# Nanobody variants against Shewanella peptidase E

The target was peptidase E from Shewanella sp., possibly a single domain of the protein.

Target sequence: MTVNALLLSSSRVGDTPYLSHAIPFIKPLTTNAQKWIFIPYAGVSMSYDTYLASVVAGLSELRLDISGIHQHPDPRQAIKDADGILIGGGNTFHLLHELYKYDLVHLIREEVMNGKPYIGWSAGSNVSGLSIRTTNDMPIIEPPSFTALNIVPFQLNPHYSNYRAPGHNGETRAQRLLEFTRVDPITPVVGIVEGSALWRQGETLSLLGDNPAYLFCGEQQEIPIPVGSDLSHLLK

The site consisted mostly of loops, including target residues N150, P153, D184 to P188 and C217, with contributions from strands and helices, among them the helical H233 to L235.

The binder was a 116-residue nanobody (VHH), numbered sequentially along its chain rather than by an antibody scheme.

Starting sequence: EVQLVESGGGLVQPGRSLTLSCAASGFTSRIKSGGWYRQAPGKQRELVAAIFGELLIYADSVKGRFTISRDNAKNSIYLQMNSLRPEDTALYYCAARIKDSPQKYWGQGTQVTVSS

Predicted complex (target, then binder):
């Protein structure tokens, strides 16, 4: 069984409908996977049922059987029984805290590394790397560890943008990511802009979407990764 | 027990060369990324060189003199140090991440002393 993981930056690009830009990227992972488990734990601003309903609506054209992990009495068994895993956006710290609470971190990693399709966006992509140390989110809750799923052996920064609003004195995104790579110079960070995704297929990694991604490593910052690049060397 | 073991340090004269070795033992998987750090007395630890896949990073002070490399068959990373200078005197540490593990491992360090 071959790893098959899609790591989306965002659920929207511009004014697009929820998840609509991602449908062409998601569809290839669904051809032999009908039953999907949605993990809503990043969602702190709405009920899990409301969040699930939005995901089901956004992916309705794929005609998948999607249930929420919160609807199952045994979340570990629900993951084992599903054909594929969806993890949505929201607060990355809350997501990882709940994944540890239900003892799901190691289980999800094992299922995905054994070939169960994985689709994450925003926080769901952040947790697919080594740790959540490069999330954009406020640390509203303390998980037992920052260590994440390690589906890819590097850090992600979803919603990447180095824009600075006029008059804003805070650090840019690039400055914040450079702080991480100075503390841990043997670990790269890949910034992925909205509308883009990383797609891991076994030992192959591809950049999807119409925009470059950006690599941070040691003192090197914001190195462009061109549209359509093969990133498989980051898996080796 | 998994560990990183450094070797190859010693006392050398300026202008000479040394090769540091960092071997991963007790691991079932190969080194994914690694690096060499150094700490001189009274100084903060600094990165010397790092390797991640095909990406190589060097501190400005060692560019052109030092080369980092990896041997997957021996599960090791190396630092070739040429044209050594007294300011290269430090305790050199290896750090690495192993494929399939998010944990960063550190070695115990090997002393390099450059003096006439």
């Amino acid at each position: 069984m071959t790893v098959n993981a899609l790591l989306l930056s965002s659920s929207r690009v511009g004014d697009t409908p929820y998840l609509s830009h991602a449908i062409p990227f998601i569809k290839p992972l669904t051809t032999n996977a009908q039953k999907w488990i949605f993990i809503p734990y990043a969602g702190v601003s709405m009920s899990y049922d409301t969040y699930l309903a939005s995901v089901v609506a956004g992916l309705s054209e794929l005609r998948l059987d999607i249930s929420g992990i919160h609807q199952h009495p045994d979340p570990r068994q629900a993951i084992k029984d599903a054909d594929g895993i969806l993890i949505g956006g929201g607060n990355t710290f809350h997501l990882l805290h709940e994944l540890y609470k239900y003892d799901l971190v190691h289980l999800i990693r094992e299922e995905v590394m054994n070939g169960k399709p994985y689709i994450g966006w925003s926080a769901g992509s952040n947790v697919s790397g080594l740790s959540i140390r490069t999330t954009n989110d406020m640390p509203i809750i303390e998980p037992p560890s920052f260590t994440a799923l390690n589906i890819v052996p590097f850090q992600l920064n979803p919603h990447y943008s180095n824009y600075r609003a006029p008059g804003h004195n805070g650090e840019t995104r690039a400055q914040r990511l450079l702080e991480f790579t100075r503390v841990d110079p043997i670990t790269p960070v890949v910034g992925i802009v909205e509308g883009s995704a990383l797609w891991r297929q076994g030992e192959t990694l591809s950049l999807l979407g119409d925009n470059p991604a950006y690599l941070f490593c040691g003192e090197q910052q914001e190195i462009p990764i061109p549209v359509g690049s093969d990133l498989s060397h980051l898996l080796k | 027990e998994v560990q990183l073991v450094e070797s190859g340090g010693g006392l050398v004269q300026p202008g000479r060369s040394l090769t540091l070795s960092c071997a991963a033992s007790g691991f079932t998987s190969r080194i994914k990324s690694g690096g060499w750090y150094r700490q001189a007395p009274g100084k903060q630890r600094e990165l010397v060189a790092a390797i991640f896949g095909e990406l190589l990073i060097y501190a400005d002070s060692v560019k052109g003199r030092f080369t980092i490399s990896r041997d997957n068959a021996k599960n090791s990373i190396y630092l070739q140090m040429n044209s050594l200078r007294p300011e290269d005197t430090a305790l050199y540490y290896c750090a690495a991440r192993i494929k399939d593990s998010p944990q960063k491992y550190w070695g115990q360090g090997t002393q390099v002393t450059v003096s006439s």

All structures were computed, and each outcome reflected how a structure prediction model rated the interface, not a measurement. Each variant was built on and compared with the reference, the best design so far. The first reference was the starting design, which could not be placed reliably on the target.

## S33V + R97N

The binder's S33 in CDR1 became valine and R97 in CDR3 became asparagine; neither had assignable contacts. Predicted binding was reduced. The variant's placement was also uncertain, leaving the loss unexplained.

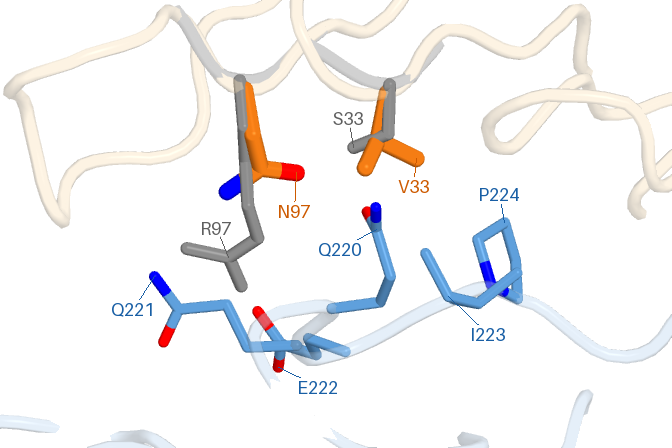
S33V + R97N, with the old binder laid onto the new pose: old side chains are gray, new ones orange, and target Q220 to P224 blue. Throughout, dashed lines are the polar contacts of just the one model drawn; some don't hold up in repeat predictions, and the text doesn't count them.

## G53W

Tryptophan replaced the binder's flexible G53 in CDR2, which had no known partner. The change was computed to be probably unfavorable. No dependable pose emerged to show where the large ring lay.

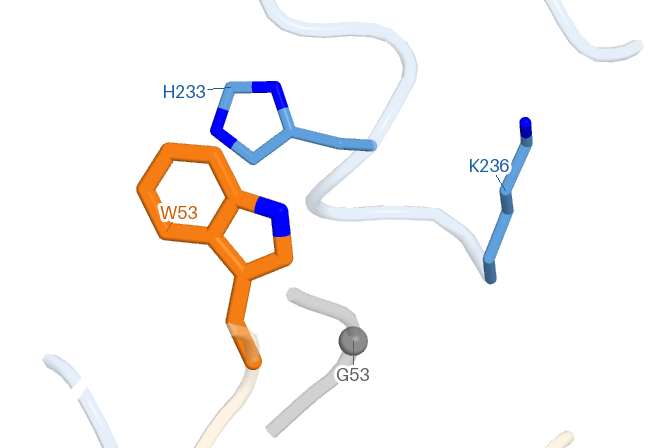
G53W with target H233 and K236.

## G34Y + F52I

This variant added an aromatic ring at G34 in CDR1 and removed one at F52 in CDR2, both without defined contacts. Predicted affinity was lower. The interface stayed unresolved, and neither change could be blamed individually.

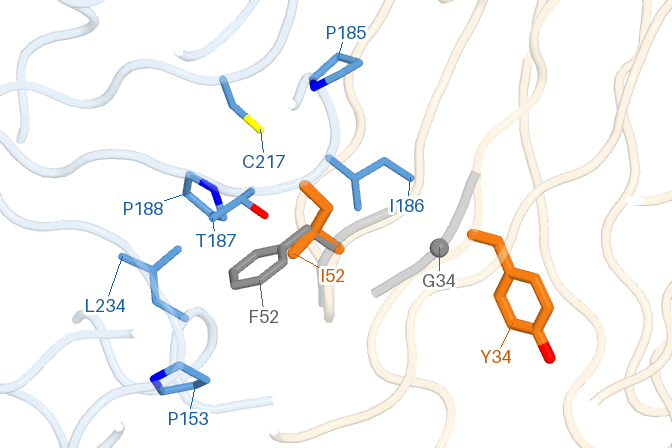
G34Y + F52I with target P153, P185 to P188, C217 and L234.

## G53K

The binder's G53, still unplaced, became a long, positively charged lysine. This was predicted to be deleterious, with no trustworthy contacts to say why.

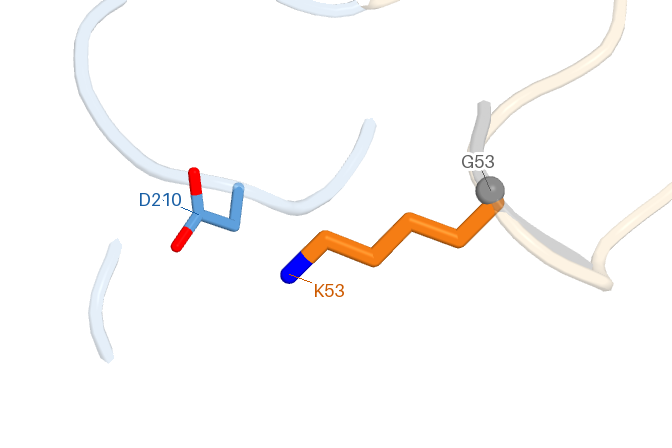
G53K with target D210, the old binder overlaid on the new pose.

## I57M + R97F

Flexible methionine replaced I57 in CDR2, and phenylalanine removed the charge of R97 in CDR3. What the old residues touched was unknown. The pair reduced predicted binding, and the binder's orientation remained unsettled.

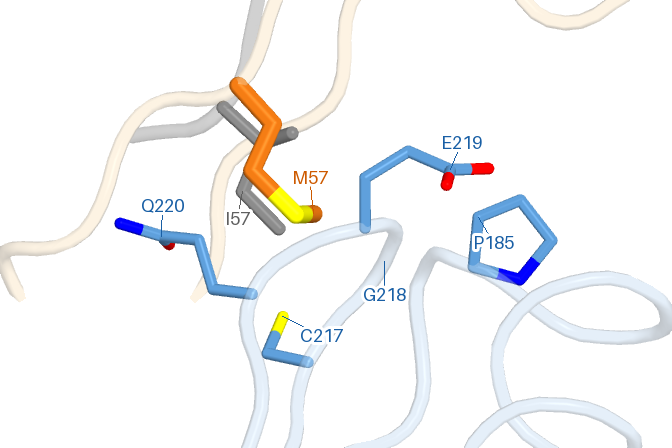
I57M with target P185 and C217 to Q220.

## K32D + G34M

In CDR1, whose contacts were undetermined, aspartate reversed the charge of K32 and methionine replaced G34. The combination was computed to be unfavorable. Again the modelled complex was too uncertain to interpret.

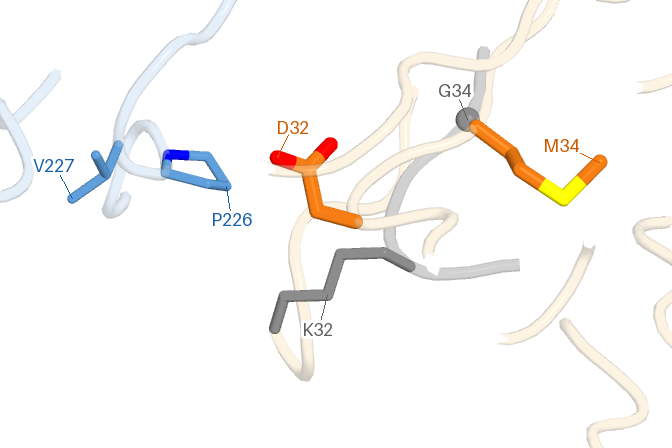
K32D + G34M with target P226 and V227, the old binder superimposed on the new pose.

## S33L + A96V

Larger hydrophobic residues replaced S33 in CDR1 and A96 in CDR3, neither with an established partner. Predicted affinity was lower, and the added nonpolar surface brought no well-defined interface.

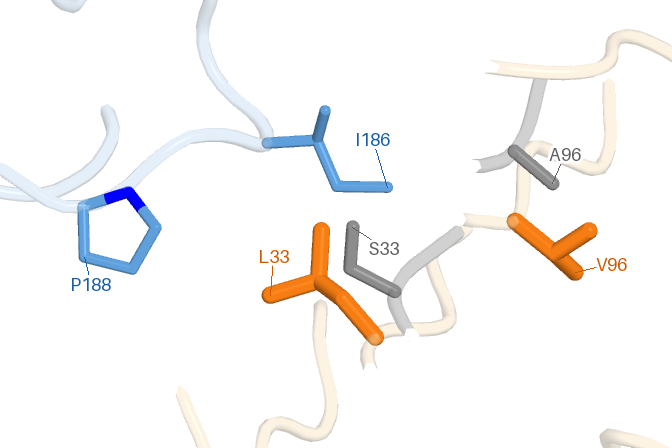
S33L + A96V with target I186 and P188.

## F52I + K104R

Isoleucine again replaced the binder's F52, while arginine preserved the charge of K104 in CDR3. Neither old residue had reliable contacts. The pair was predicted to be deleterious, for reasons the uncertain structure could not reveal.

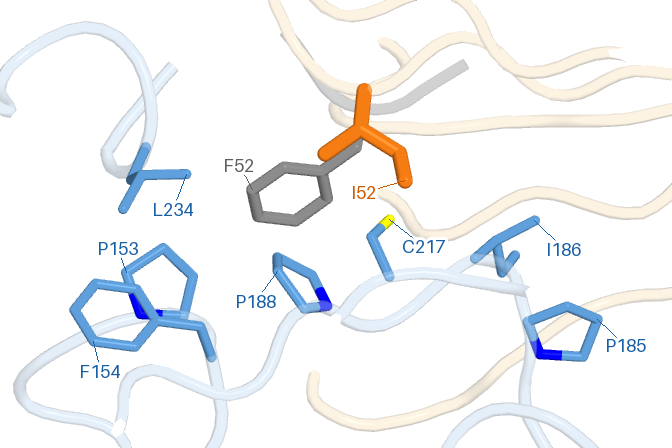
F52I with target residues including I186, P188 and C217.

## L55V

L55 in CDR2, its partners unknown, was shortened to valine. Predicted binding was reduced. The loss belonged to this single change, although no contacts could be assigned to explain it.

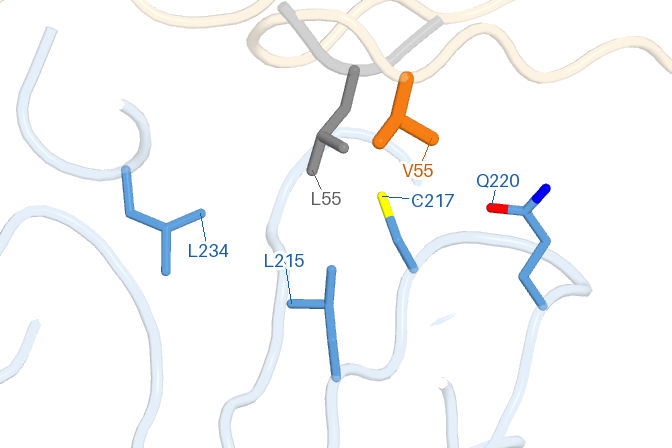
L55V with target L215, C217, Q220 and L234.

## R30Y

Neutral, aromatic tyrosine replaced R30 in CDR1, another residue without defined contacts. The change was computed to be unfavorable and left the pose in doubt. The starting design therefore remained the reference.

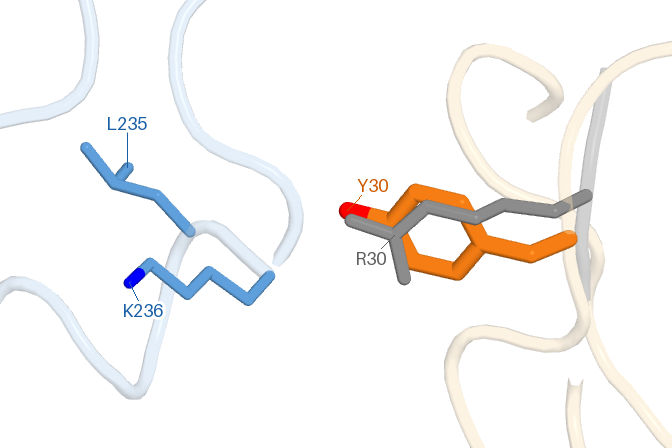
R30Y with target L235 and K236.

## K32Y + G34M

The binder's K32 and G34, both still unplaced, became tyrosine and methionine. Predicted binding was greatly improved, and this variant became the reference.

The binder now had a defined pose. Its Y32 lay against target P153, P188 and K236 and hydrogen-bonded to the backbone of L234, while its M34 only grazed target I186. Tyrosine suits such a surface, offering a flat face to proline rings and a hydroxyl to exposed backbone. Because K32D + G34M differed from this variant only at position 32, the tyrosine was the likely source of the gain.

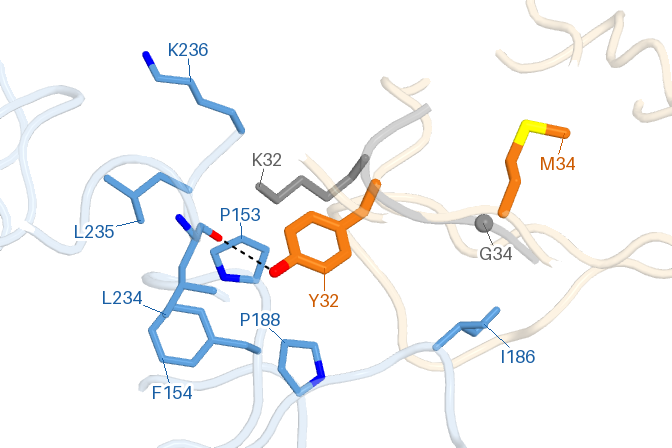
K32Y + G34M with target residues including P153, I186, P188, L234 and K236.

## G53V + D100Y

Valine replaced G53 in CDR2, which had just brushed target K236. Tyrosine replaced D100 in CDR3, which had formed a salt bridge with target R109 and a backbone hydrogen bond to N150. Predicted affinity was slightly higher, and both changes were carried forward.

V53 rested on target H233. Y100 kept the backbone bond, added a hydrogen bond to target R200, and contacted R109, M113, N150, V152 and P153. Elsewhere, binder P102 lost contact with target L130. Broader packing may have narrowly outweighed the lost salt bridge, but the two changes were not separated.

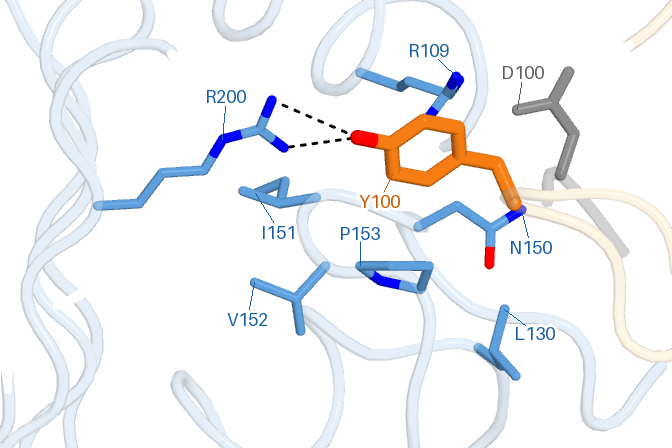
D100Y with target residues including R109, N150, P153 and R200.

## F52V

The binder's F52, which had leaned on target P188 and C217, became the smaller valine. The change was predicted to be beneficial and entered the reference.

V52 retained both contacts and also reached target I186, while binder K99 gained contact with target K236. A compact side chain may have let CDR2 settle more closely against the target's loops. The similar isoleucine had appeared in two unfavorable variants, but always with another change and before a pose was defined, so those were not equivalent tests.

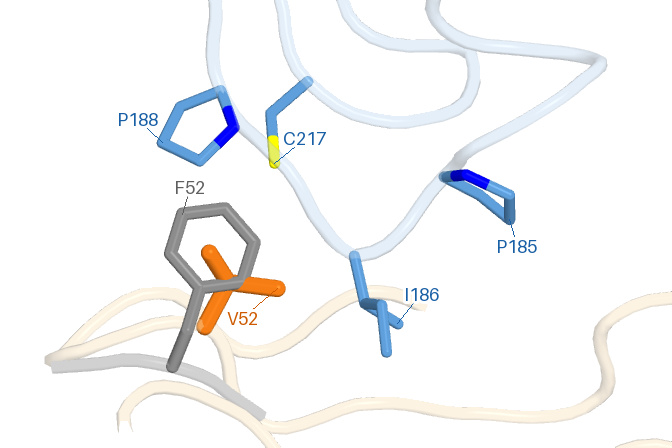
F52V with target P185, I186, P188 and C217.

## P102Y + K104N

In CDR3, tyrosine replaced P102, which had touched target T147. Asparagine replaced K104, which had formed a salt bridge with target D184 and lain against I186. Predicted binding was essentially unchanged, and neither change was kept.

Y102 spread across target L130, S131, R133, F146 and T147. N104 still touched I186 but made only a hydrogen bond to D184. Binder R97 shifted from target L130 to I186, and binder R30 and L55 lost their respective contacts with target K236 and C217. These gains and losses plausibly cancelled.

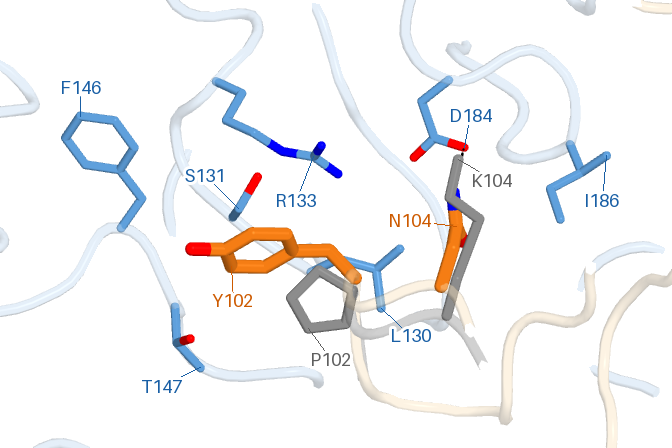
P102Y + K104N with target residues including L130, T147, D184 and I186.

## M34G + L55I

M34 in CDR1, by now without a consistent target contact, returned to glycine. L55 in CDR2, which had touched target C217, became its isomer isoleucine. The pair was computed to be favorable and was retained.

G34 made only glancing contact with target I186, and I55 stayed on C217, so local contacts explained little. In CDR3, R97 gained a salt bridge with target D184 and Y100 a hydrogen bond to target E203. Meanwhile, binder R97 lost its hydrogen bond to the backbone of target P153, binder K99 left that proline, and binder R30 lost contact with target K236. A small reseating of the binder may have favored the new polar pairs, and either change could have caused it.

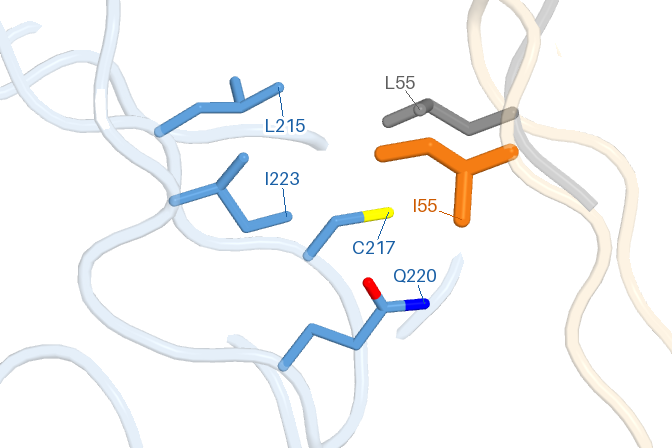
L55I with target L215, C217, Q220 and I223.

## The resulting design

The best design overall carried K32Y + F52V + G53V + L55I + D100Y, and its predicted affinity was far higher than that of the start.

Final sequence: EVQLVESGGGLVQPGRSLTLSCAASGFTSRIYSGGWYRQAPGKQRELVAAIVVEILIYADSVKGRFTISRDNAKNSIYLQMNSLRPEDTALYYCAARIKYSPQKYWGQGTQVTVSS

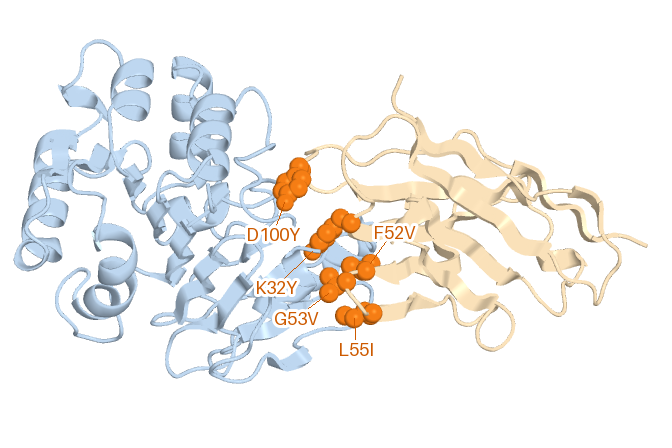
The final complex, with the target pale blue, the binder pale orange, and side chains differing from the start as orange spheres.

## What this target wanted from a binder

The predictions most clearly favored tyrosine at binder position 32, lying against target P153 and P188 and bonding to the L234 backbone. In CDR2 they favored compact, branched hydrophobic residues: V52 against target I186, P188 and C217, with V53 on H233 and L234, and I55 and I57 on C217. Of these, only V52 was tested alone. Framework Y37 and L47 covered target P185.

CDR3 supplied complementary charge in the model, with R97 and K104 pairing with target D184 and K99 with target E203. Its aromatic Y100 added packing against target R109 and M113.

The predictions disfavored the binder changes R30Y, L55V, G53K and probably G53W, along with pairs that replaced S33 or R97 or included K32D or F52I, although all were tested before a pose was defined. Extra bulk was no general remedy: methionine at position 34 was dispensable, and the wider contacts of Y102 gave no predicted gain when the K104 salt bridge was given up in the same variant.